Engineer: The target is an ABM domain-containing protein from Rhodobacterales: MAQMMNCIKFKPKAGSHDALYKAIAIYLRDYPLPETVRLSAHDIGDGEHALIGFWGDLEDLADVLSNRIDNRFSDVIKPFVTPYPSGDEFQSFSGPGIDYNAFLESDD
The starting nanobody, numbered sequentially along its chain, is: QVQLVETGGGLVQAGGSLRLSCATSGFTSKLYAQGWYRQAPGKERELVASITTGGRIRYADSVKGRFTISRDNAKNTISLEMNSLKPDDTAVYYCNIIDISLFDQINWGQGTQVTVSS

Computed backbone of the complex, before any changes:
Amino acid sequence: MAQMMNCIKFKPKAGSHDALYKAIAIYLRDYPLPETVRLSAHDIGDGEHALIGFWGDLEDLADVLSNRIDNRFSDVIKPFVTPYPSGDEFQSFSGPGIDYNAFLESDD
Amino acid sequence: QVQLVETGGGLVQAGGSLRLSCATSGFTSKLYAQGWYRQAPGKERELVASITTGGRIRYADSVKGRFTISRDNAKNTISLEMNSLKPDDTAVYYCNIIDISLFDQINWGQGTQVTVSS
Repeated sequence: MAQMMNCIKFKPKAGSHDALYKAIAIYLRDYPLPETVRLSAHDIGDGEHALIGFWGDLEDLADVLSNRIDNRFSDVIKPFVTPYPSGDEFQSFSGPGIDYNAFLESDD
Repeated sequence: QVQLVETGGGLVQAGGSLRLSCATSGFTSKLYAQGWYRQAPGKERELVASITTGGRIRYADSVKGRFTISRDNAKNTISLEMNSLKPDDTAVYYCNIIDISLFDQINWGQGTQVTVSS
């Protein structure tokens, strides 16, 4: 079964680390994700952090996003981040998983 | 630049039918969900129906059995067929497209008014 990965990158403002992650924790407590989701935050260097989620499939992620149109996660993090030169507060990407172990079946 | 254009709104008598269409242009992601939402005066915008890339369809309980969402990939259009309309269905109806490859990014249409008279 292919997982969906969703990742957002952002640049926390200096001195905002604790307030940012408290706001994230409160949001996720108040708007819980499905139990099949694994979510983690990472310092990826050069002043950037990443919030990475692994979802059971496209339908799980689509369901959450379709029902959360007015209480968007991006609105929670905006006060605590410095925008990229594009003006965007965060950059994001998503994609289905690739099961690389499935390719062992083709190596005889 | 993603654009969504709703058409098909109007005034209709209770019990009548209406078909909304939403044409999408400029959207290039292959991982998305599309939906119809509505907002009545003084109320929050609510999901009416949604359809994903994989074809899963969901409806709000208040419209199940009366409304049908469909998608025509050749025309880049989703539609909402609304039957057995009630005055409580009066609202501005919006279509959207959510780019799942870009977490939390939503593109909205301008909205089309549906008014159901008693």

Analyst: Every structure and binding effect here is computed, a judgment from a modelled interface rather than a measurement.

Engineer: What happens with Thr52→Ile and Arg58→Thr in CDR2, plus Asp104→Gly in CDR3?

Analyst: Thr52 hydrogen-bonds to target Glu59, while Arg58 and Asp104 form salt bridges with target Asp63 and Arg72. The mutant is predicted to bind more weakly, with no reliable placement. Removing these polar links together may cost too much.

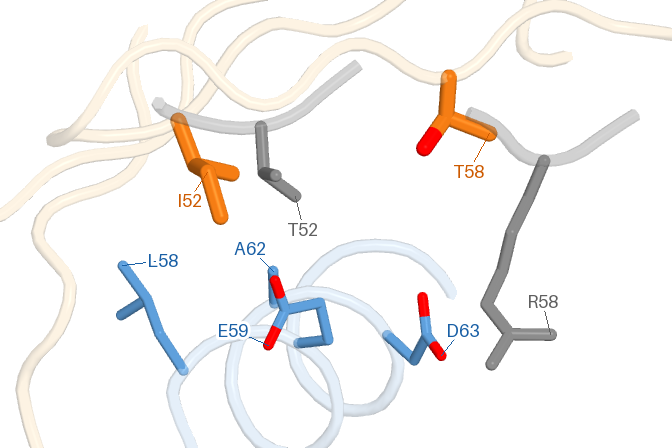
Thr52→Ile and Arg58→Thr near target Glu59 and Asp63, with old side chains gray, new ones orange and target residues blue. These views use one predicted model apiece and draw its polar contacts as dashes; the description keeps to bonds found in a majority of the models.

Engineer: And Gly55→Ile in CDR2, with Leu102→Asn and Ile106→Val in CDR3?

Analyst: Gly55 and Leu102 only graze the target; Ile106 rests against target Ile69. Predicted affinity is essentially unchanged, so the parent stays. Valine keeps that hydrophobic contact, and the other two remain peripheral.

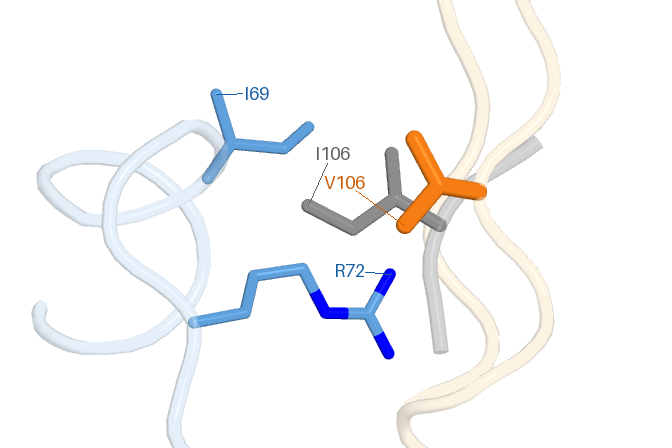
Ile106→Val beside target Ile69 and Arg72.

Engineer: What about Ser50→Asp, Thr52→Gln and, in CDR3, Ser101→Tyr?

Analyst: Ser50 in CDR2 brushes target Ser66, Thr52 bonds to target Glu59, and Ser101 skims the target's Ser92–Ser94 strand. These changes are expected to reduce affinity, and the docking is uncertain. Asp50 may be unwelcome near an already acidic helix.

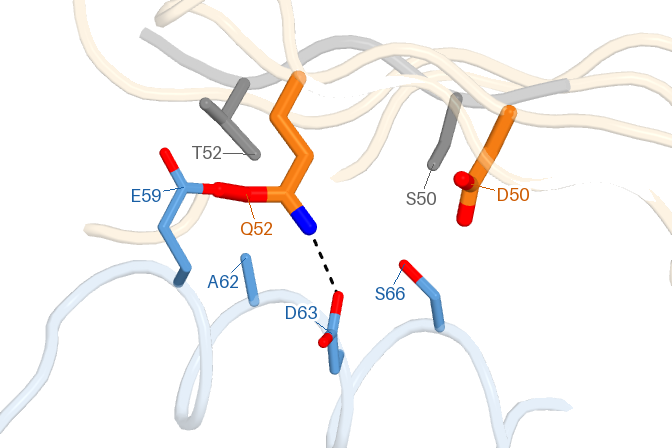
Thr52→Gln and Ser50→Asp near target Glu59, Asp63 and Ser66.

Engineer: How do Gly54→Pro, Asn96→Tyr and Ser101→Thr fare?

Analyst: Gly54 in CDR2 lightly touches target Glu59, Asn96 in CDR3 target Ile69, and Ser101 the strand. Weaker binding is predicted, without a dependable structure. Such faint contacts don't explain it, though proline could distort CDR2.

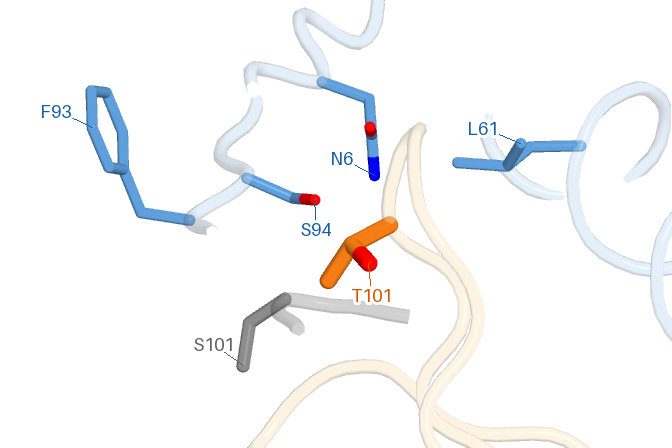
Ser101→Thr, overlaid on the parent's pose, near target Phe93 and Ser94.

Engineer: Suppose we combine Leu31→Asp in CDR1 with Ser101→Phe and Phe103→Trp in CDR3.

Analyst: Leu31 and Ser101 graze target Ser94, while Phe103 nestles against target Asn6, Ile8 and Phe73. The combination is expected to reduce affinity and finds no convincing fit. Larger rings may crowd the target's sheet.

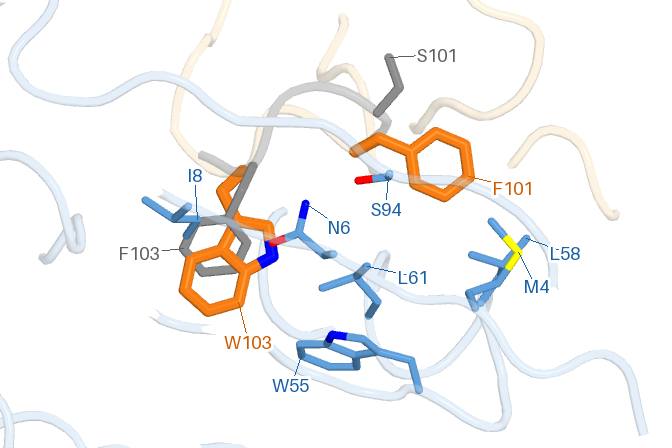
Phe103→Trp and Ser101→Phe near target Asn6, Ile8 and Ser94.

Engineer: What do Ala33→Thr, Ser101→Arg and Leu102→Lys do?

Analyst: Ala33 in CDR1 just reaches target Ala62 and Ser66, and the other two skim the strand. This mutant is predicted to bind more tightly and becomes the parent. Thr33 meets Ala62 and hydrogen-bonds to Ser66, Arg101 pairs backbones with target Ser94, and Lys102 stays peripheral. Firmer holds on both helix and strand probably help.

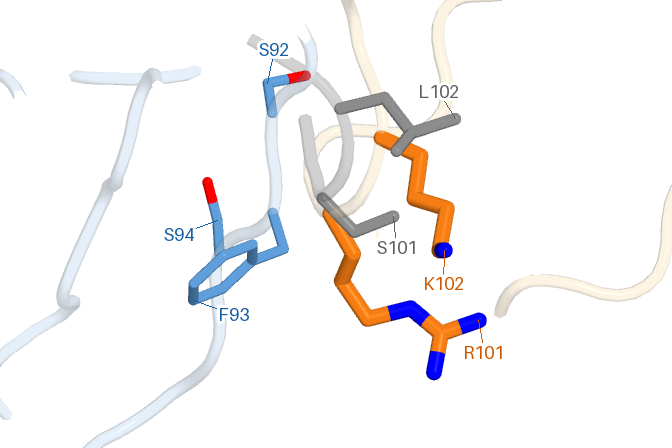
Ser101→Arg and Leu102→Lys along target Ser92, Phe93 and Ser94.

Engineer: From there, what about Gly54→Tyr, Ile100→Met and Ile106→Leu?

Analyst: Gly54's backbone now bonds to target Glu59. Ile100, in CDR3, covers target Leu58, Leu61, Ala62 and Leu65 and bonds to target Ser94; Ile106 meets target Ile69. The changes are expected to enhance affinity, and all carry forward. Met100 gives up Leu58 and Ser94, but Tyr54 takes over Leu58 and Leu106 adds target Arg72, so broader coverage may explain the gain.

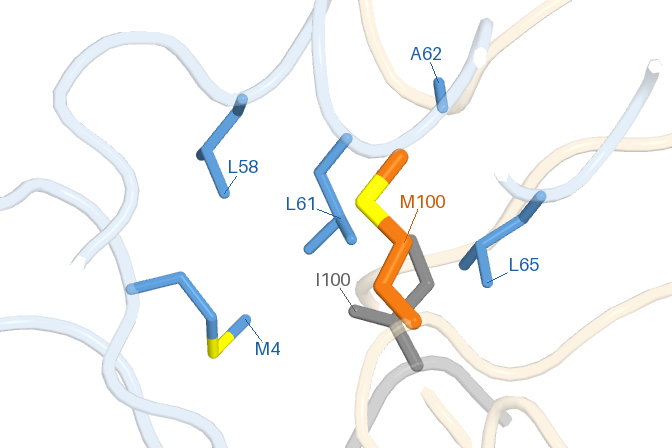
Ile100→Met among target Leu58, Leu61, Ala62 and Leu65.

Engineer: And Ile98→Phe, Arg101→Lys and Asp104→Glu, all in CDR3?

Analyst: Ile98 lies against target Leu65, Arg101 against target Met4 and Ser94, and Asp104 pairs with target Arg72. Predicted binding is much weaker, with no trustworthy placement. Both charges are preserved, so the bulky ring at 98 is a plausible but unproven cause.

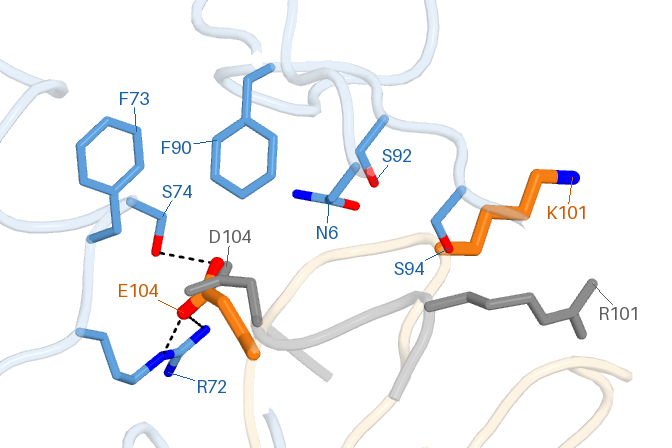
Asp104→Glu and Arg101→Lys near target Arg72, Ser74 and Ser94.

Engineer: How about Tyr54→Asn, Arg58→Ser and Leu106→Pro?

Analyst: On the target, these contact Leu58, Asp63, and Ile69 with Arg72, respectively. Predicted affinity holds about level, and the parent stays. Those contacts all fade, but binder Arg56 gains a salt bridge to target Glu59 and Met100 reaches Leu58, perhaps compensating.

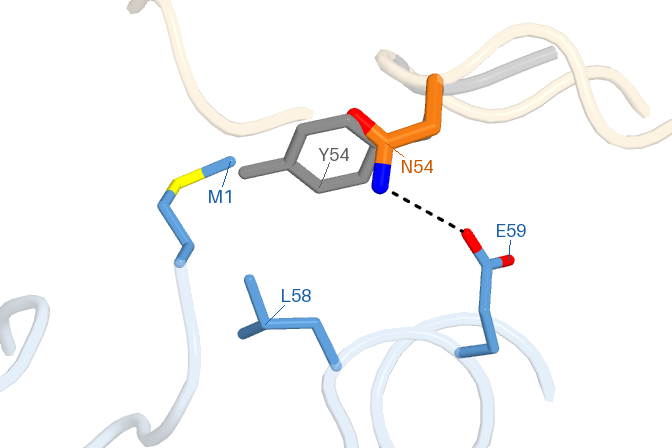
Tyr54→Asn beside target Leu58 and Glu59.

Engineer: What follows from Phe103→Gly, Asp104→Glu and Leu106→Asn?

Analyst: Phe103 touches target Ile8 and Leu65, Asp104 target Arg72, Ser74 and Phe90, and Leu106 target Ile69 and Arg72. No appreciable affinity change is expected, so none is kept. Gly103 and Asn106 make little contact, but Glu104 retains the salt bridge and adds target Phe73, possibly offsetting the losses.

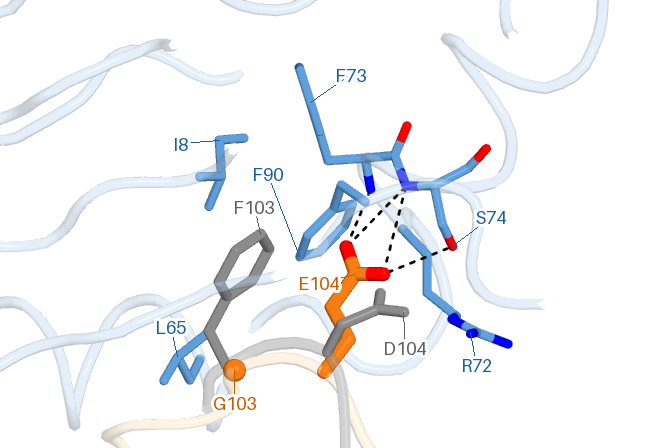
Asp104→Glu and Phe103→Gly near target Ile8, Leu65, Arg72 and Phe73.

Engineer: And Tyr54→Asn with Asp99→Gly and Leu106→Met?

Analyst: Tyr54 leans on target Leu58, Asp99 in CDR3 grazes target Leu65, and Leu106 meets target Ile69 and Arg72. This set is expected to reduce affinity sharply, leaving the pose unresolved. Asn54 and varied residues at 106 are tolerated in other mutants, so I suspect Gly99 loosens the loop.

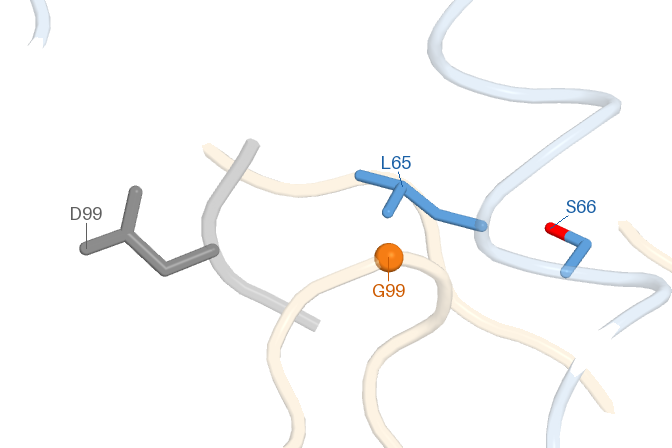
Asp99→Gly, overlaid on the parent's pose, near target Leu65 and Ser66.

Engineer: What about Thr33→Val, Ser50→Asn and Met100→Ile?

Analyst: Thr33 touches target Ala62 and bonds to target Ser66, which Ser50 only brushes; Met100 covers target Leu61, Ala62 and Leu65. Tighter binding is predicted, making this the parent. Val33 keeps Ala62, Asn50 takes over the Ser66 bond, and Ile100 regains target Leu58 and its backbone bond to Ser94. Dividing the nonpolar and polar jobs between 33 and 50 may suit this helix.

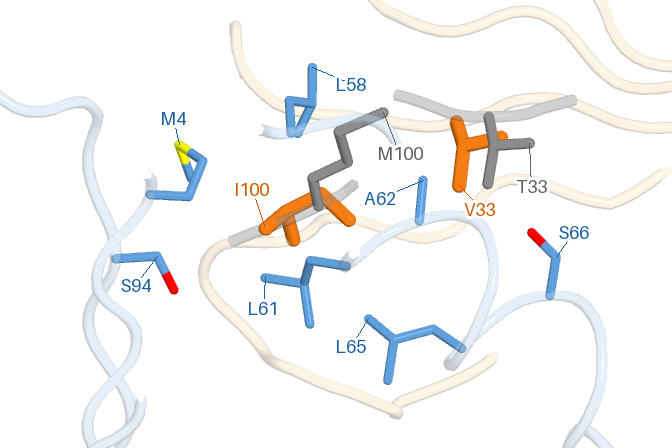
Met100→Ile and Thr33→Val near target Leu58, Ala62, Ser66 and Ser94.

Engineer: How do Lys30→Glu, Tyr54→Thr and Leu106→Asp compare?

Analyst: Lys30 in CDR1 has no lasting contact, Tyr54 rests on target Leu58, and Leu106 on target Ile69 and Arg72. They are expected to enhance affinity, giving a new parent. Glu30 stays unengaged, but Thr54 hydrogen-bonds to target Glu59 and Asp106 forms a salt bridge with Arg72. Matching these charged residues with polar partners is the likely benefit.

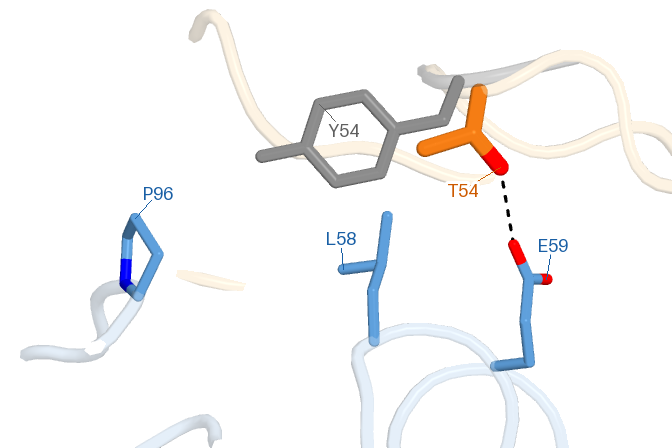
Tyr54→Thr beside target Leu58 and Glu59.

Engineer: And Leu31→Pro and Val33→Phe, with Arg56→Tyr in CDR2?

Analyst: Leu31 skims target Met4, Leu58 and the strand, Val33 meets target Ala62, and Arg56 lies along target Glu59. The mutant is predicted to bind far more weakly, with no settled arrangement. Phenylalanine may not fit against the helix, and proline may bend CDR1.

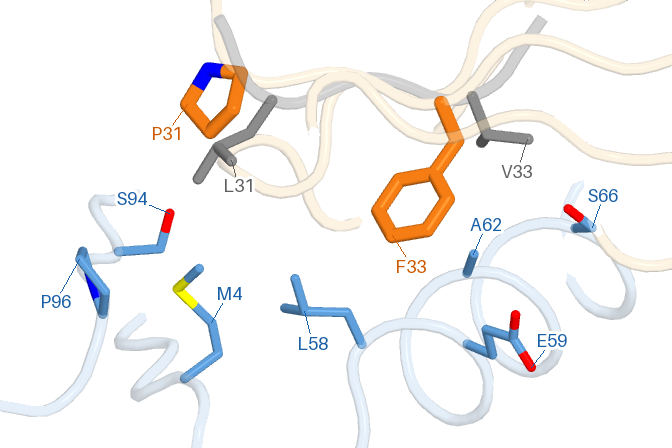
Val33→Phe and Leu31→Pro near target Leu58, Ala62 and Pro96.

Engineer: What of Leu31→Phe, Thr52→Asn and Arg56→Pro?

Analyst: Leu31 grazes target Pro96, while Thr52 and Arg56 both engage target Glu59. A large loss of affinity is predicted. Phe31 presses against Pro96 and Asn52 still bonds to Glu59, but Pro56 hardly reaches it. The nanobody shifts, and framework Tyr37 and Arg45 lose target Ile69, which probably outweighs the new contacts.

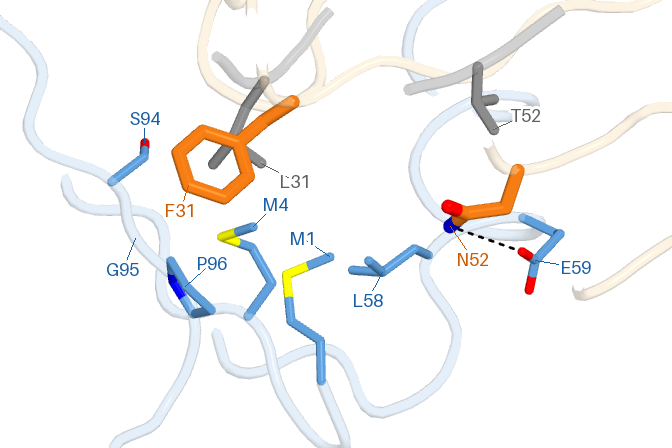
Leu31→Phe and Thr52→Asn near target Glu59 and Pro96.

Engineer: Suppose we take Val33→Ile, Ile98→Asp and Phe103→Tyr.

Analyst: Val33 meets target Ala62, Ile98 target Leu65 and Ser66, and Phe103 a largely nonpolar patch including target Ile8, Leu61, Leu65 and Phe90. These are expected to reduce affinity greatly, and no credible complex emerges. Burying a charge or hydroxyl beside Leu65 is probably costly.

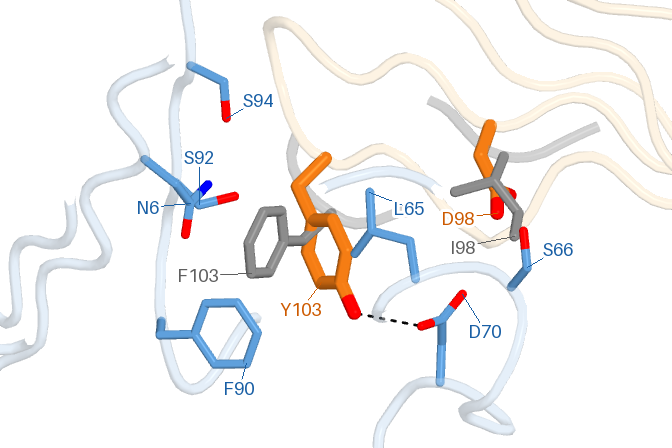
Phe103→Tyr and Ile98→Asp near target Leu65, Ser66 and Phe90.

Engineer: And Val33→Ala, Arg101→His and, also in CDR3, Gln105→Arg?

Analyst: Val33 touches target Ala62, Arg101 hydrogen-bonds along target Ser92–Ser94, and Gln105 bonds to the backbone of target Leu65 and Arg68. The mutant is predicted to bind more weakly. Ala33 recedes, His101 bonds only to Ser94, and Arg105 merely grazes target Phe90. The thinner hydrogen-bond network likely contributes.

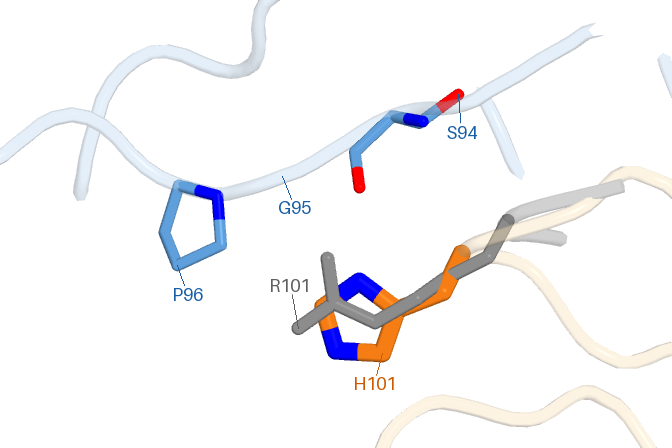
Arg101→His beside target Ser94, Gly95 and Pro96.

Engineer: What about Thr52→Ser, Arg56→Thr and Arg58→Ser?

Analyst: Thr52 and Arg56 engage target Glu59, and Arg58 pairs with target Asp63. Reduced affinity is expected. Ser52 and Thr56 still reach Glu59, but Ser58 loses the salt bridge. Ser58 is tolerated in an earlier mutant that keeps Arg56, so removing both positive charges beside this acidic helix may be the problem.

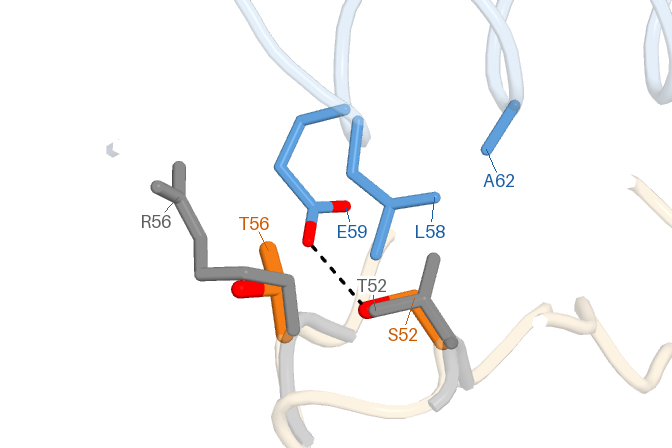
Arg56→Thr and Thr52→Ser near target Leu58, Glu59 and Ala62.

Engineer: Which design comes out best overall?

Analyst: The parent formed by Lys30→Glu, Tyr54→Thr and Leu106→Asp, which also carries Val33, Asn50, Arg101 and Lys102. It has a confidently modelled interface and is predicted to bind far more tightly than the starting nanobody: QVQLVETGGGLVQAGGSLRLSCATSGFTSELYVQGWYRQAPGKERELVANITTTGRIRYADSVKGRFTISRDNAKNTISLEMNSLKPDDTAVYYCNIIDIRKFDQDNWGQGTQVTVSS

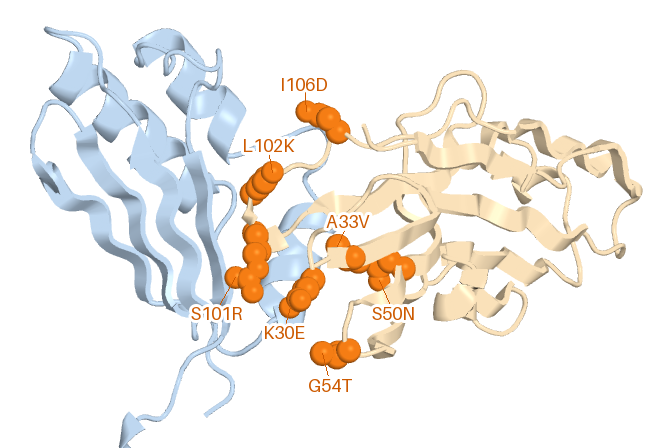
The whole final complex, with the target pale blue, the binder pale orange and side chains that differ from the start as orange spheres.

Engineer: So what does this target want from a binder?

Analyst: The predictions favor compact hydrophobic side chains, Val33, Ile98 and Ile100, against the target's Leu58–Ser66 helix, with framework Tyr37, Arg45 and Trp108 covering target Ile69. Phe103 fills the patch by target Ile8 and Leu65, although glycine passes there in one combination.

Around that core, they favor matched polar partners: Thr52 and Thr54 for target Glu59, Asn50 for target Ser66, arginine at 56 or 58 beside the acidic Glu59 and Asp63, and Asp106 for target Arg72. Arg101 bonds along the target's strand, and Gln105 to backbone at the helix end.

Because the changes come in groups, individual blame is tentative. Still, the predictions favor avoiding rings at 33, 98 and 101, charge at 98, anything larger than phenylalanine at 103, glycine at 99, prolines in CDR1 or CDR2, and the loss of both CDR2 arginines.